# Lab notebook: a minibinder against eS24

The target is small ribosomal subunit protein eS24 from Candidatus Methanollivieraceae, possibly one domain of it.

Target sequence: MNIEILEKRKNGLLGREEIRFRVEHDGATPKREEVVKKLVSILGAEEKLLILDSLKTGHGKREAMGYAKIYDDEETLKDVERIKEEGKDDVNK

Starting binder sequence: HSYTFKDMRDDAIILVKYIKRVLKRNSIKEYKRSLKHVKAAGKELMRLIRENPEEAKDPELAKAVADAEKAKAKLAAELLKKLQ

Predicted structure:
Amino acid sequence: MNIEILEKRKNGLLGREEIRFRVEHDGATPKREEVVKKLVSILGAEEKLLILDSLKTGHGKREAMGYAKIYDDEETLKDVERIKEEGKDDVNK
Amino acid sequence: HSYTFKDMRDDAIILVKYIKRVLKRNSIKEYKRSLKHVKAAGKELMRLIRENPEEAKDPELAKAVADAEKAKAKLAAELLKKLQ
């Protein structure tokens, strides 16, 4: 399994880095846990600060497209992620 | 993918909600921690507005920016009261 970082953008308003990446694989779709471990290794990040937001696999292709967020600290991660989840509930009320 | 003014507006709204959650905690420790982040976020927001003057004319973005500045000021003022 190989990961290629496509884009890293700092989001100074929410205190996080936003990362778009590609995963190349030969077999079954990579498990999210395996992708997270590889990402933190490549980026030199802490696993507790990383959120794997999406990982989308193309049928018949040996690659997946991913989006991850790395927060500056754990408390900011908890608050911002909770607000996003609450916003979805408000819209669907 | 580029960062749009819609993204700026949405993030500013999230920032306002974040500050309001911190205020409800009524905690000096949380206020100090969060004020550091909020000051940095405010600086970045003003930089983005300065660099995107046409987008800064959008009424919804302008409202979100004003709300964020007001919430930041309230957080700072409430911290000051707790330290007296």

The structures and outcomes here are all computed; no binding has been measured.

## Helix 2 at the L13–L14 loop, helix 1 at D79

Round 1 combines D10N, E30S and H37N. D10, on the binder's helix 1, has no steady contact with the target. E30, on helix 2, sits near the target's E75, a like charge. H37, also on helix 2, hydrogen-bonds through its side chain to the backbone of the target's L13 and packs against L14.

Introduce D10N, E30S and H37N together and what you get is a large predicted decline in binding. The model settles on no reliable placement, so the new contacts can't be read. Softening the E30–E75 repulsion does not rescue the trio, and no single edit can be blamed. The baseline stays the starting design.

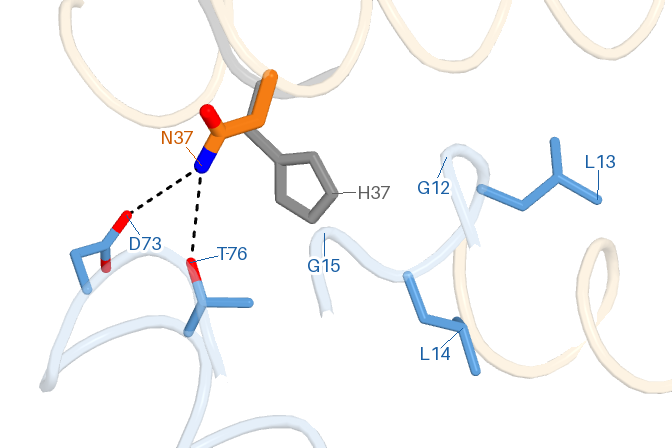
Close-up of H37N, with the old side chain gray, the new one orange and the target's G12, L13, L14, G15, D73 and T76 blue. In every panel, a dashed line is a polar contact in that particular model; only those that persist from model to model count as bonds in the text.

Round 2 is a single edit, Y18H. Y18 lies on helix 1 and packs its ring against the target's D79.

The complex formed by the target and the binder bearing Y18H is predicted to be much looser than with the baseline. Again the placement is too uncertain to show what H18 touches, and the modest contact of the old tyrosine doesn't explain so large a drop. The baseline is unchanged.

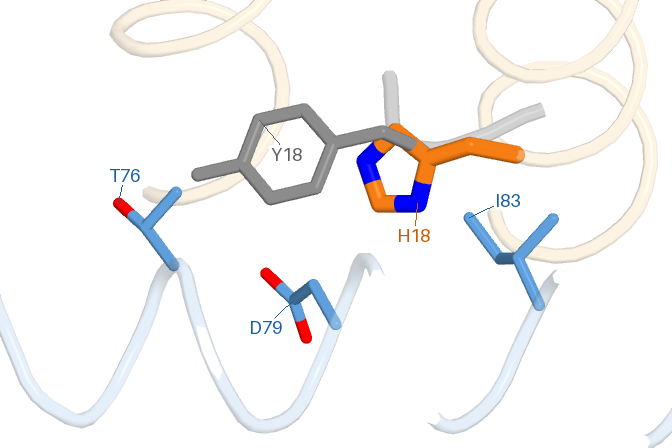
Close-up of Y18H beside the target's T76, D79 and I83.

Round 3 brings H37N back with A41G and A68S. H37 has the L13 and L14 contacts already described. A41, on helix 2, packs on the target's L13, while A68, on helix 4, has no steady contact with the target.

Predicted binding to the target after H37N, A41G and A68S: reduced, tentatively. The modelled pose is unreliable. Glycine makes a helix more flexible, so A41G may contribute, but the edits are not separated. The baseline stands.

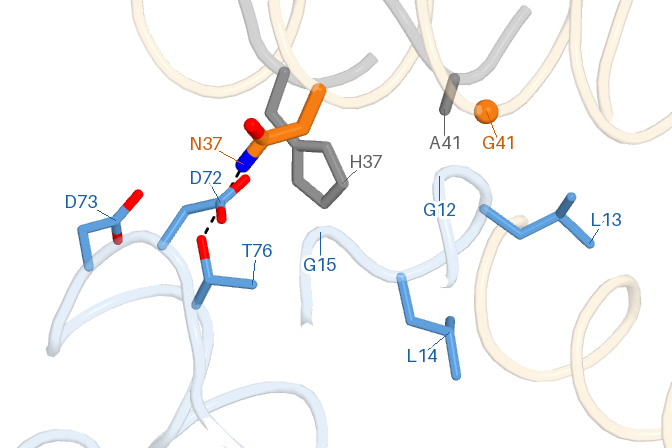
Close-up of H37N and A41G with the target's G12, L13, L14, G15, D72, D73 and T76.

Round 4 tries D11N, A41D and L48V. D11, on helix 1, hydrogen-bonds to the target's N11 and packs on its L13 and L14. A41 packs on L13, and L48, further along helix 2, only grazes that leucine.

Introduce D11N, A41D and L48V and what you get is a large predicted decline in binding. No trustworthy pose emerges. One plausible cost is A41D, which sets a charge against the greasy L13, though the other edits could matter as much. The baseline is still the starting design.

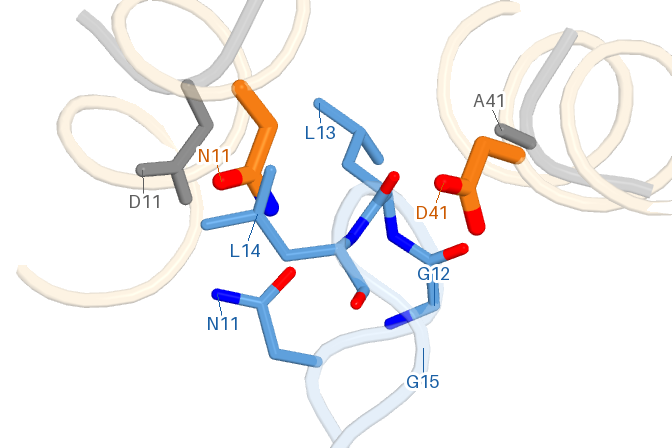
Close-up of D11N and A41D, laid onto the earlier design's pose, with the target's N11, G12, L13, L14 and G15.

## Helix 1 along T76, D79 and I83

Round 5 joins S2P, Y18H and K72I. S2, in the binder's N-terminal loop, lightly brushes the target's R9. Y18 packs on D79. K72, on helix 4, has no steady contact with the target.

The complex formed by the target and the binder bearing S2P, Y18H and K72I is predicted to be much tighter than with the baseline. H18 now packs on T76 and D79 and hydrogen-bonds to D79, and the binder's R21 also packs on D79. H37 loses its hydrogen bond to the L13 backbone. A polar histidine plausibly suits acidic D79, yet Y18H alone fared badly, so the gain belongs to the set. All three edits are carried forward as the new baseline.

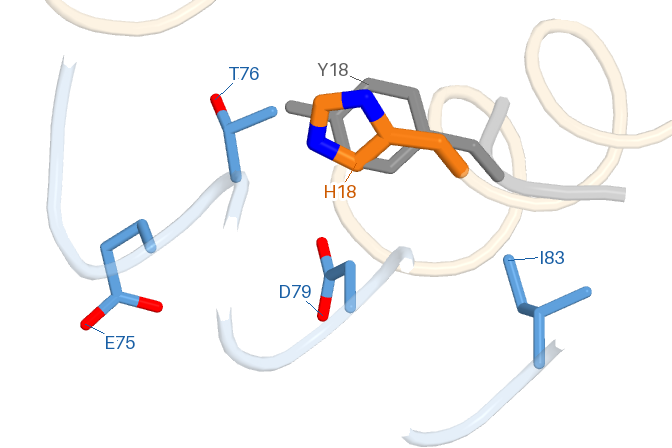
Close-up of Y18H with the target's E75, T76, D79 and I83.

Round 6 makes one edit, K17Y. K17, on helix 1, packs on the target's I83.

Predicted binding to the target after K17Y: reduced, tentatively. Y17 still packs on I83, but the neighboring I14 loses its packing on V80 and I83. The bulkier ring probably displaces I14 from that greasy patch. The baseline keeps K17.

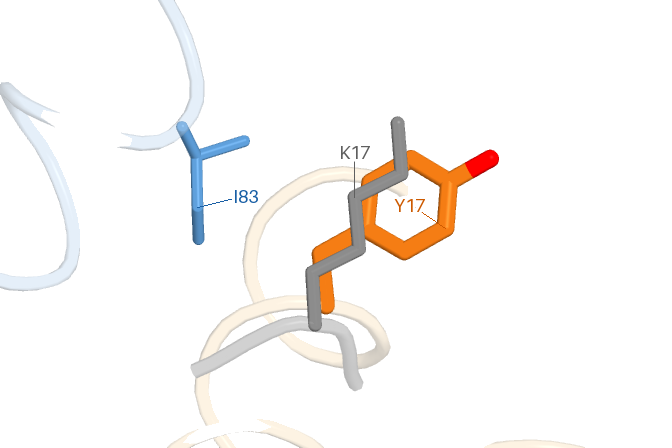
Close-up of K17Y against the target's I83.

Round 7 groups H18K, R21D and E44Y. H18 contacts T76 and D79 as above. R21, on helix 1, packs on D79, R82 and I83 and forms a salt bridge with E86, despite sitting close to the like-charged R82. E44, on helix 2, packs on the target's G12 and L13.

Introduce H18K, R21D and E44Y and what you get is a predicted decline in binding. K18 hydrogen-bonds to T76 and packs on D79, D21 pairs with R82, and Y44 keeps only L13. The binder's R25 now sits near R82, like charge to like. The reversed charge at 21 gives up the E86 salt bridge, a likely cost, though the edits remain entangled. The baseline does not move.

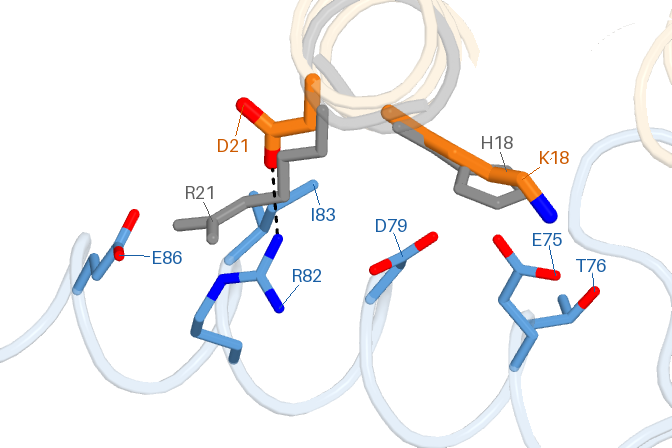
Close-up of R21D and H18K with the target's E75, T76, D79, R82, I83 and E86.

## The N-terminal loop and the D73 edge

Round 8 tests H1N, R25A and E44N. H1, at the start of the binder, makes backbone hydrogen bonds to the target's E7 and R9, and it also hydrogen-bonds to and packs on R20. R25, in the loop between helices 1 and 2, forms a salt bridge with D79. E44 packs on G12 and L13.

The complex formed by the target and the binder bearing H1N, R25A and E44N is predicted to be much looser than with the baseline. Its pose is too unsure to list contacts. Alanine cannot replace the charge R25 offers D79, which may account for part of the loss. The baseline is kept.

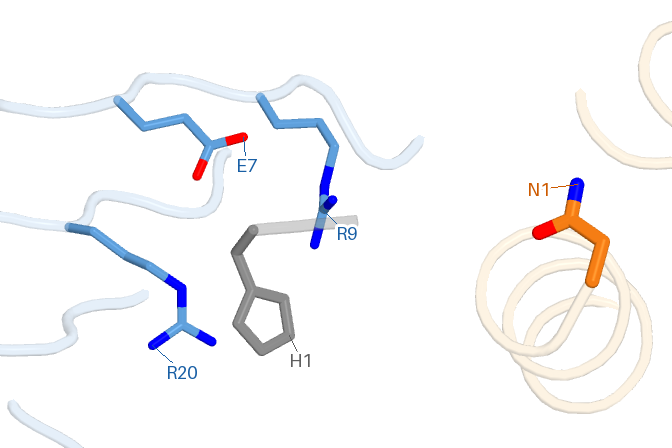
Close-up of H1N, laid onto the earlier design's pose, with the target's E7, R9 and R20.

Round 9 is A41R alone. A41 is the small helix 2 residue packed on L13.

Predicted binding to the target after A41R: unchanged, tentatively. R41 reaches much further than alanine, packing on L13, L14 and T76, hydrogen-bonding to T76 and forming a salt bridge with D73. R25 also packs on E75, while H18 loses its packing on T76. That loss may offset some of the gain, but the contacts don't fully explain the flat result. A41 stays in the baseline.

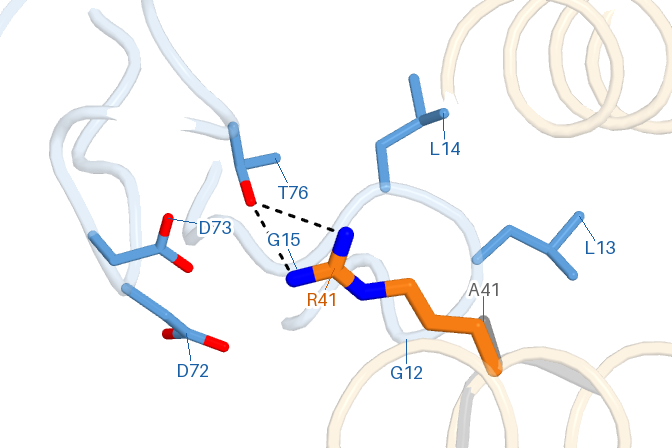
Close-up of A41R with the target's G12, L13, L14, G15, D72, D73 and T76.

## Helix 1 between the loop and I83

Round 10 combines K6R, D10E and I14A, all on helix 1. K6 and D10 have no steady contact with the target. I14 packs on L14, V80 and I83.

Introduce K6R, D10E and I14A and what you get is a large predicted decline in binding. The model offers no dependable pose. Alanine is too small to fill the space of isoleucine, so lost greasy packing is a reasonable suspect, though not an isolated one. The baseline holds.

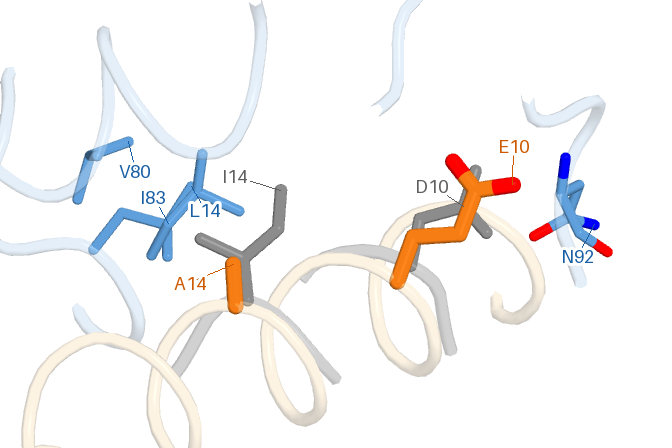
Close-up of I14A and D10E, laid onto the earlier design's pose, with the target's L14, V80, I83 and N92.

Round 11 sets L15F, R21K and R33L together. L15, on helix 1, makes slight contact with L13 and L14. R21 has its D79, R82, I83 and E86 contacts, and R33, on helix 2, packs on E75.

The complex formed by the target and the binder bearing L15F, R21K and R33L is predicted to be looser than with the baseline. F15 does pack on L13, but K21 keeps only D79 and I83, L33 has no steady contact, and E44 lets go of L13. R33L removes a positive charge beside acidic E75, one likely cost among several. The baseline remains.

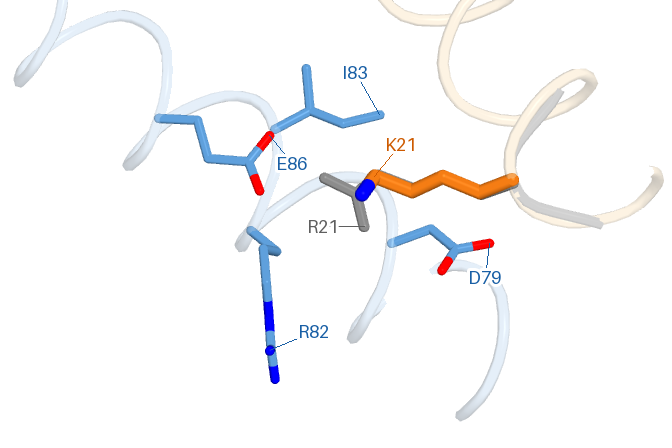
Close-up of R21K with the target's D79, R82, I83 and E86.

Round 12 is D11Q alone. D11 hydrogen-bonds to the target's N11 and packs on L13 and L14.

Predicted binding to the target after D11Q: much reduced, tentatively. No new contact can be read with confidence. Glutamine is longer than aspartate and lacks its charge; the loss of charge is the feature shared with D11N, so it may be what counts. D11 stays in the baseline.

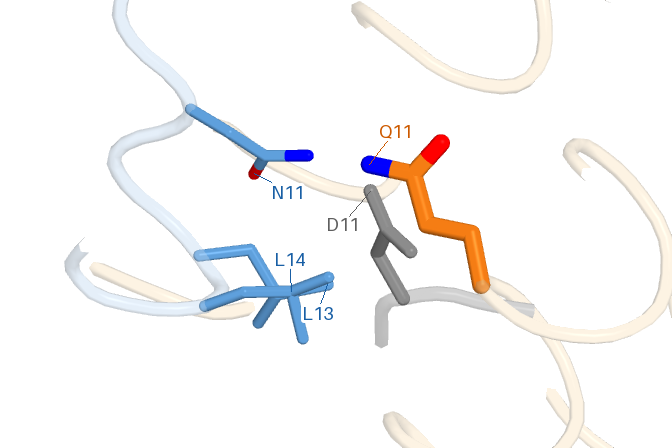
Close-up of D11Q with the target's N11, L13 and L14.

## The helix ends and the turn between them

Round 13 tries A12P, R25K and E30I. A12, on helix 1, just reaches L13. R25 holds its salt bridge with D79. E30, on helix 2, packs on E75 although both are acidic.

Introduce A12P, R25K and E30I and what you get is a large predicted decline in binding. The pose is again unresolved. Proline disfavors the interior of a helix, so A12P is a likely contributor, but its partners are not cleared. The baseline is retained.

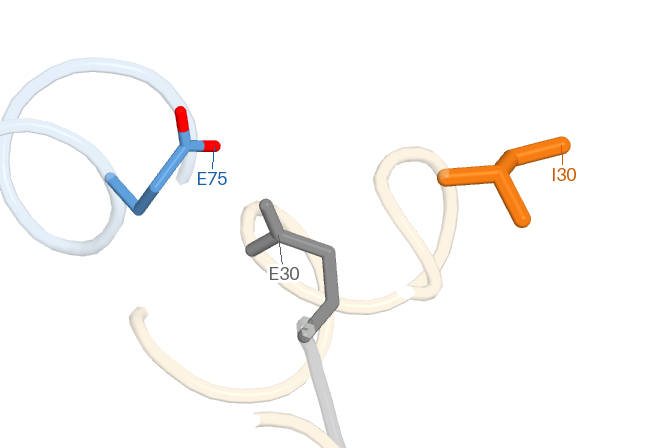
Close-up of E30I, laid onto the earlier design's pose, with the target's E75.

Round 14 groups A12R, E44R and L48M. A12 is the small residue near L13, E44 packs on G12 and L13, and L48 now packs on L13 too.

The complex formed by the target and the binder bearing A12R, E44R and L48M is predicted to be much looser than with the baseline. Where the new side chains go is unclear. A long charged arginine at 12 is probably a poor match for greasy L13, though no edit is tested alone. The baseline carries on.

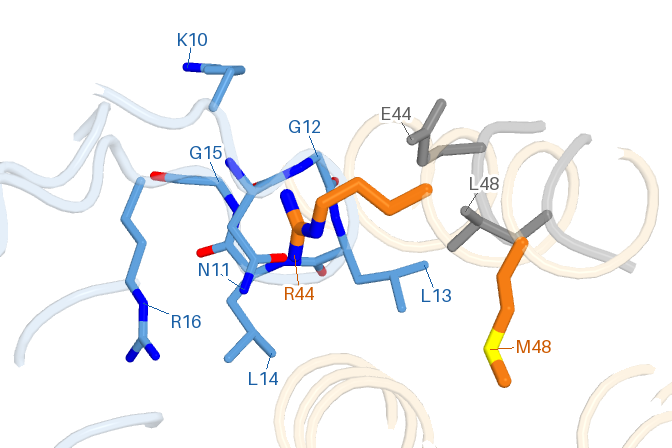
Close-up of E44R and L48M, laid onto the earlier design's pose, with the target's K10, N11, G12, L13, L14, G15 and R16.

Round 15 combines K17S, H18F and R21K. K17 packs on I83, H18 packs on T76 and D79 with a hydrogen bond to D79, and R21 spans D79, R82, I83 and E86.

Predicted binding to the target after K17S, H18F and R21K: much reduced, tentatively. S17 still packs on I83. F18 packs on D79 and I83, and K21 packs on I83 and keeps the E86 salt bridge. Phenylalanine's side chain cannot hydrogen-bond to D79, a probable part of the cost. The baseline is untouched.

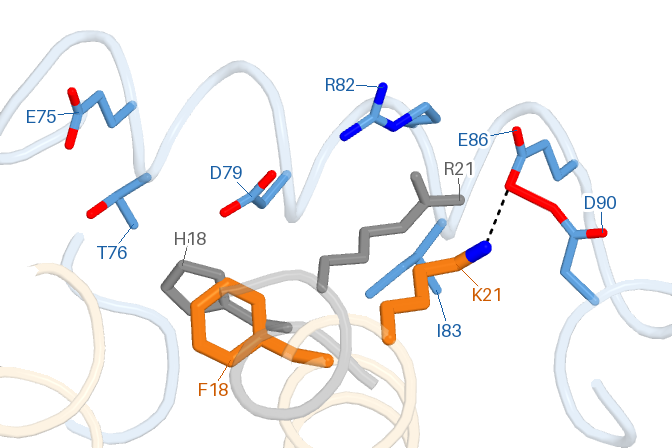
Close-up of R21K and H18F with the target's E75, T76, D79, R82, I83, E86 and D90.

Round 16 returns to H37N, this time alone. In the present baseline H37 only skims L13, L14, G15 and T76.

Introduce H37N and what you get is a predicted improvement in binding. N37 hydrogen-bonds to the target's D73, a sensible pairing of a polar amide with an acid. The same edit sat in losing groups earlier, but with other partners and on the starting design. H37N joins the baseline.

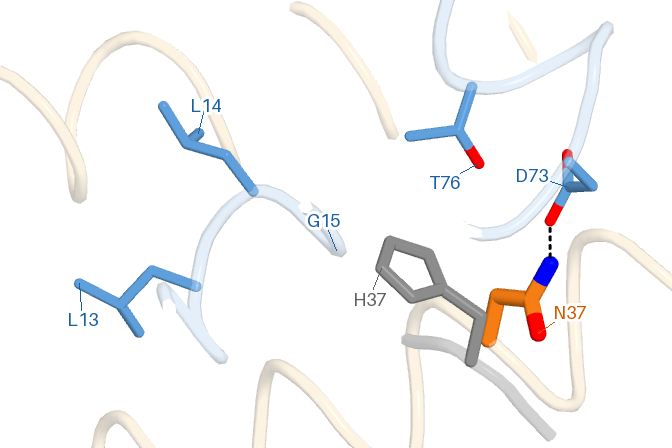
Close-up of H37N with the target's L13, L14, G15, D73 and T76.

The overall best is therefore the design carrying S2P, Y18H, H37N and K72I, predicted to bind far better than the starting design.

Final binder sequence: HPYTFKDMRDDAIILVKHIKRVLKRNSIKEYKRSLKNVKAAGKELMRLIRENPEEAKDPELAKAVADAEKAIAKLAAELLKKLQ

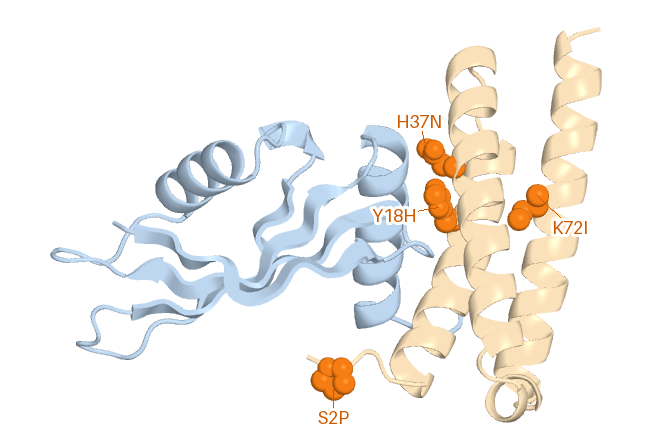
The whole final complex, target pale blue and binder pale orange, with the side chains that differ from the start as orange spheres.

## What this target wants from a binder

The predictions favor a binder whose helix 1 lies between the target's L13–L14 loop and its helix around D79 and I83, with helix 2 covering L13.

Position 11 has the clearest demand: keep the aspartate facing the target's N11, since glutamine alone costs a lot and asparagine also loses in company. Position 17 favors lysine over tyrosine. At 14, a bulky greasy residue looks right for L14, V80 and I83, though alanine was tried only alongside other edits.

Against the acidic D79 and E86, the predictions favor arginine at 25 and 21; every replacement there lost, always in a group. Histidine at 18 suits D79 in the final design, but its gain came with S2P and K72I, and alone it failed on the starting design.

On helix 2, asparagine at 37 is favored once those edits are in place. Position 41 tolerates alanine or arginine equally well, so an added salt bridge need not add predicted strength. Keeping E44 and L48 near L13 is the safer choice, as their replacements lost only in mixed sets.

What to avoid, with the same caution about grouped edits: proline or arginine at 12, glycine or aspartate at 41, and a negative charge at 21.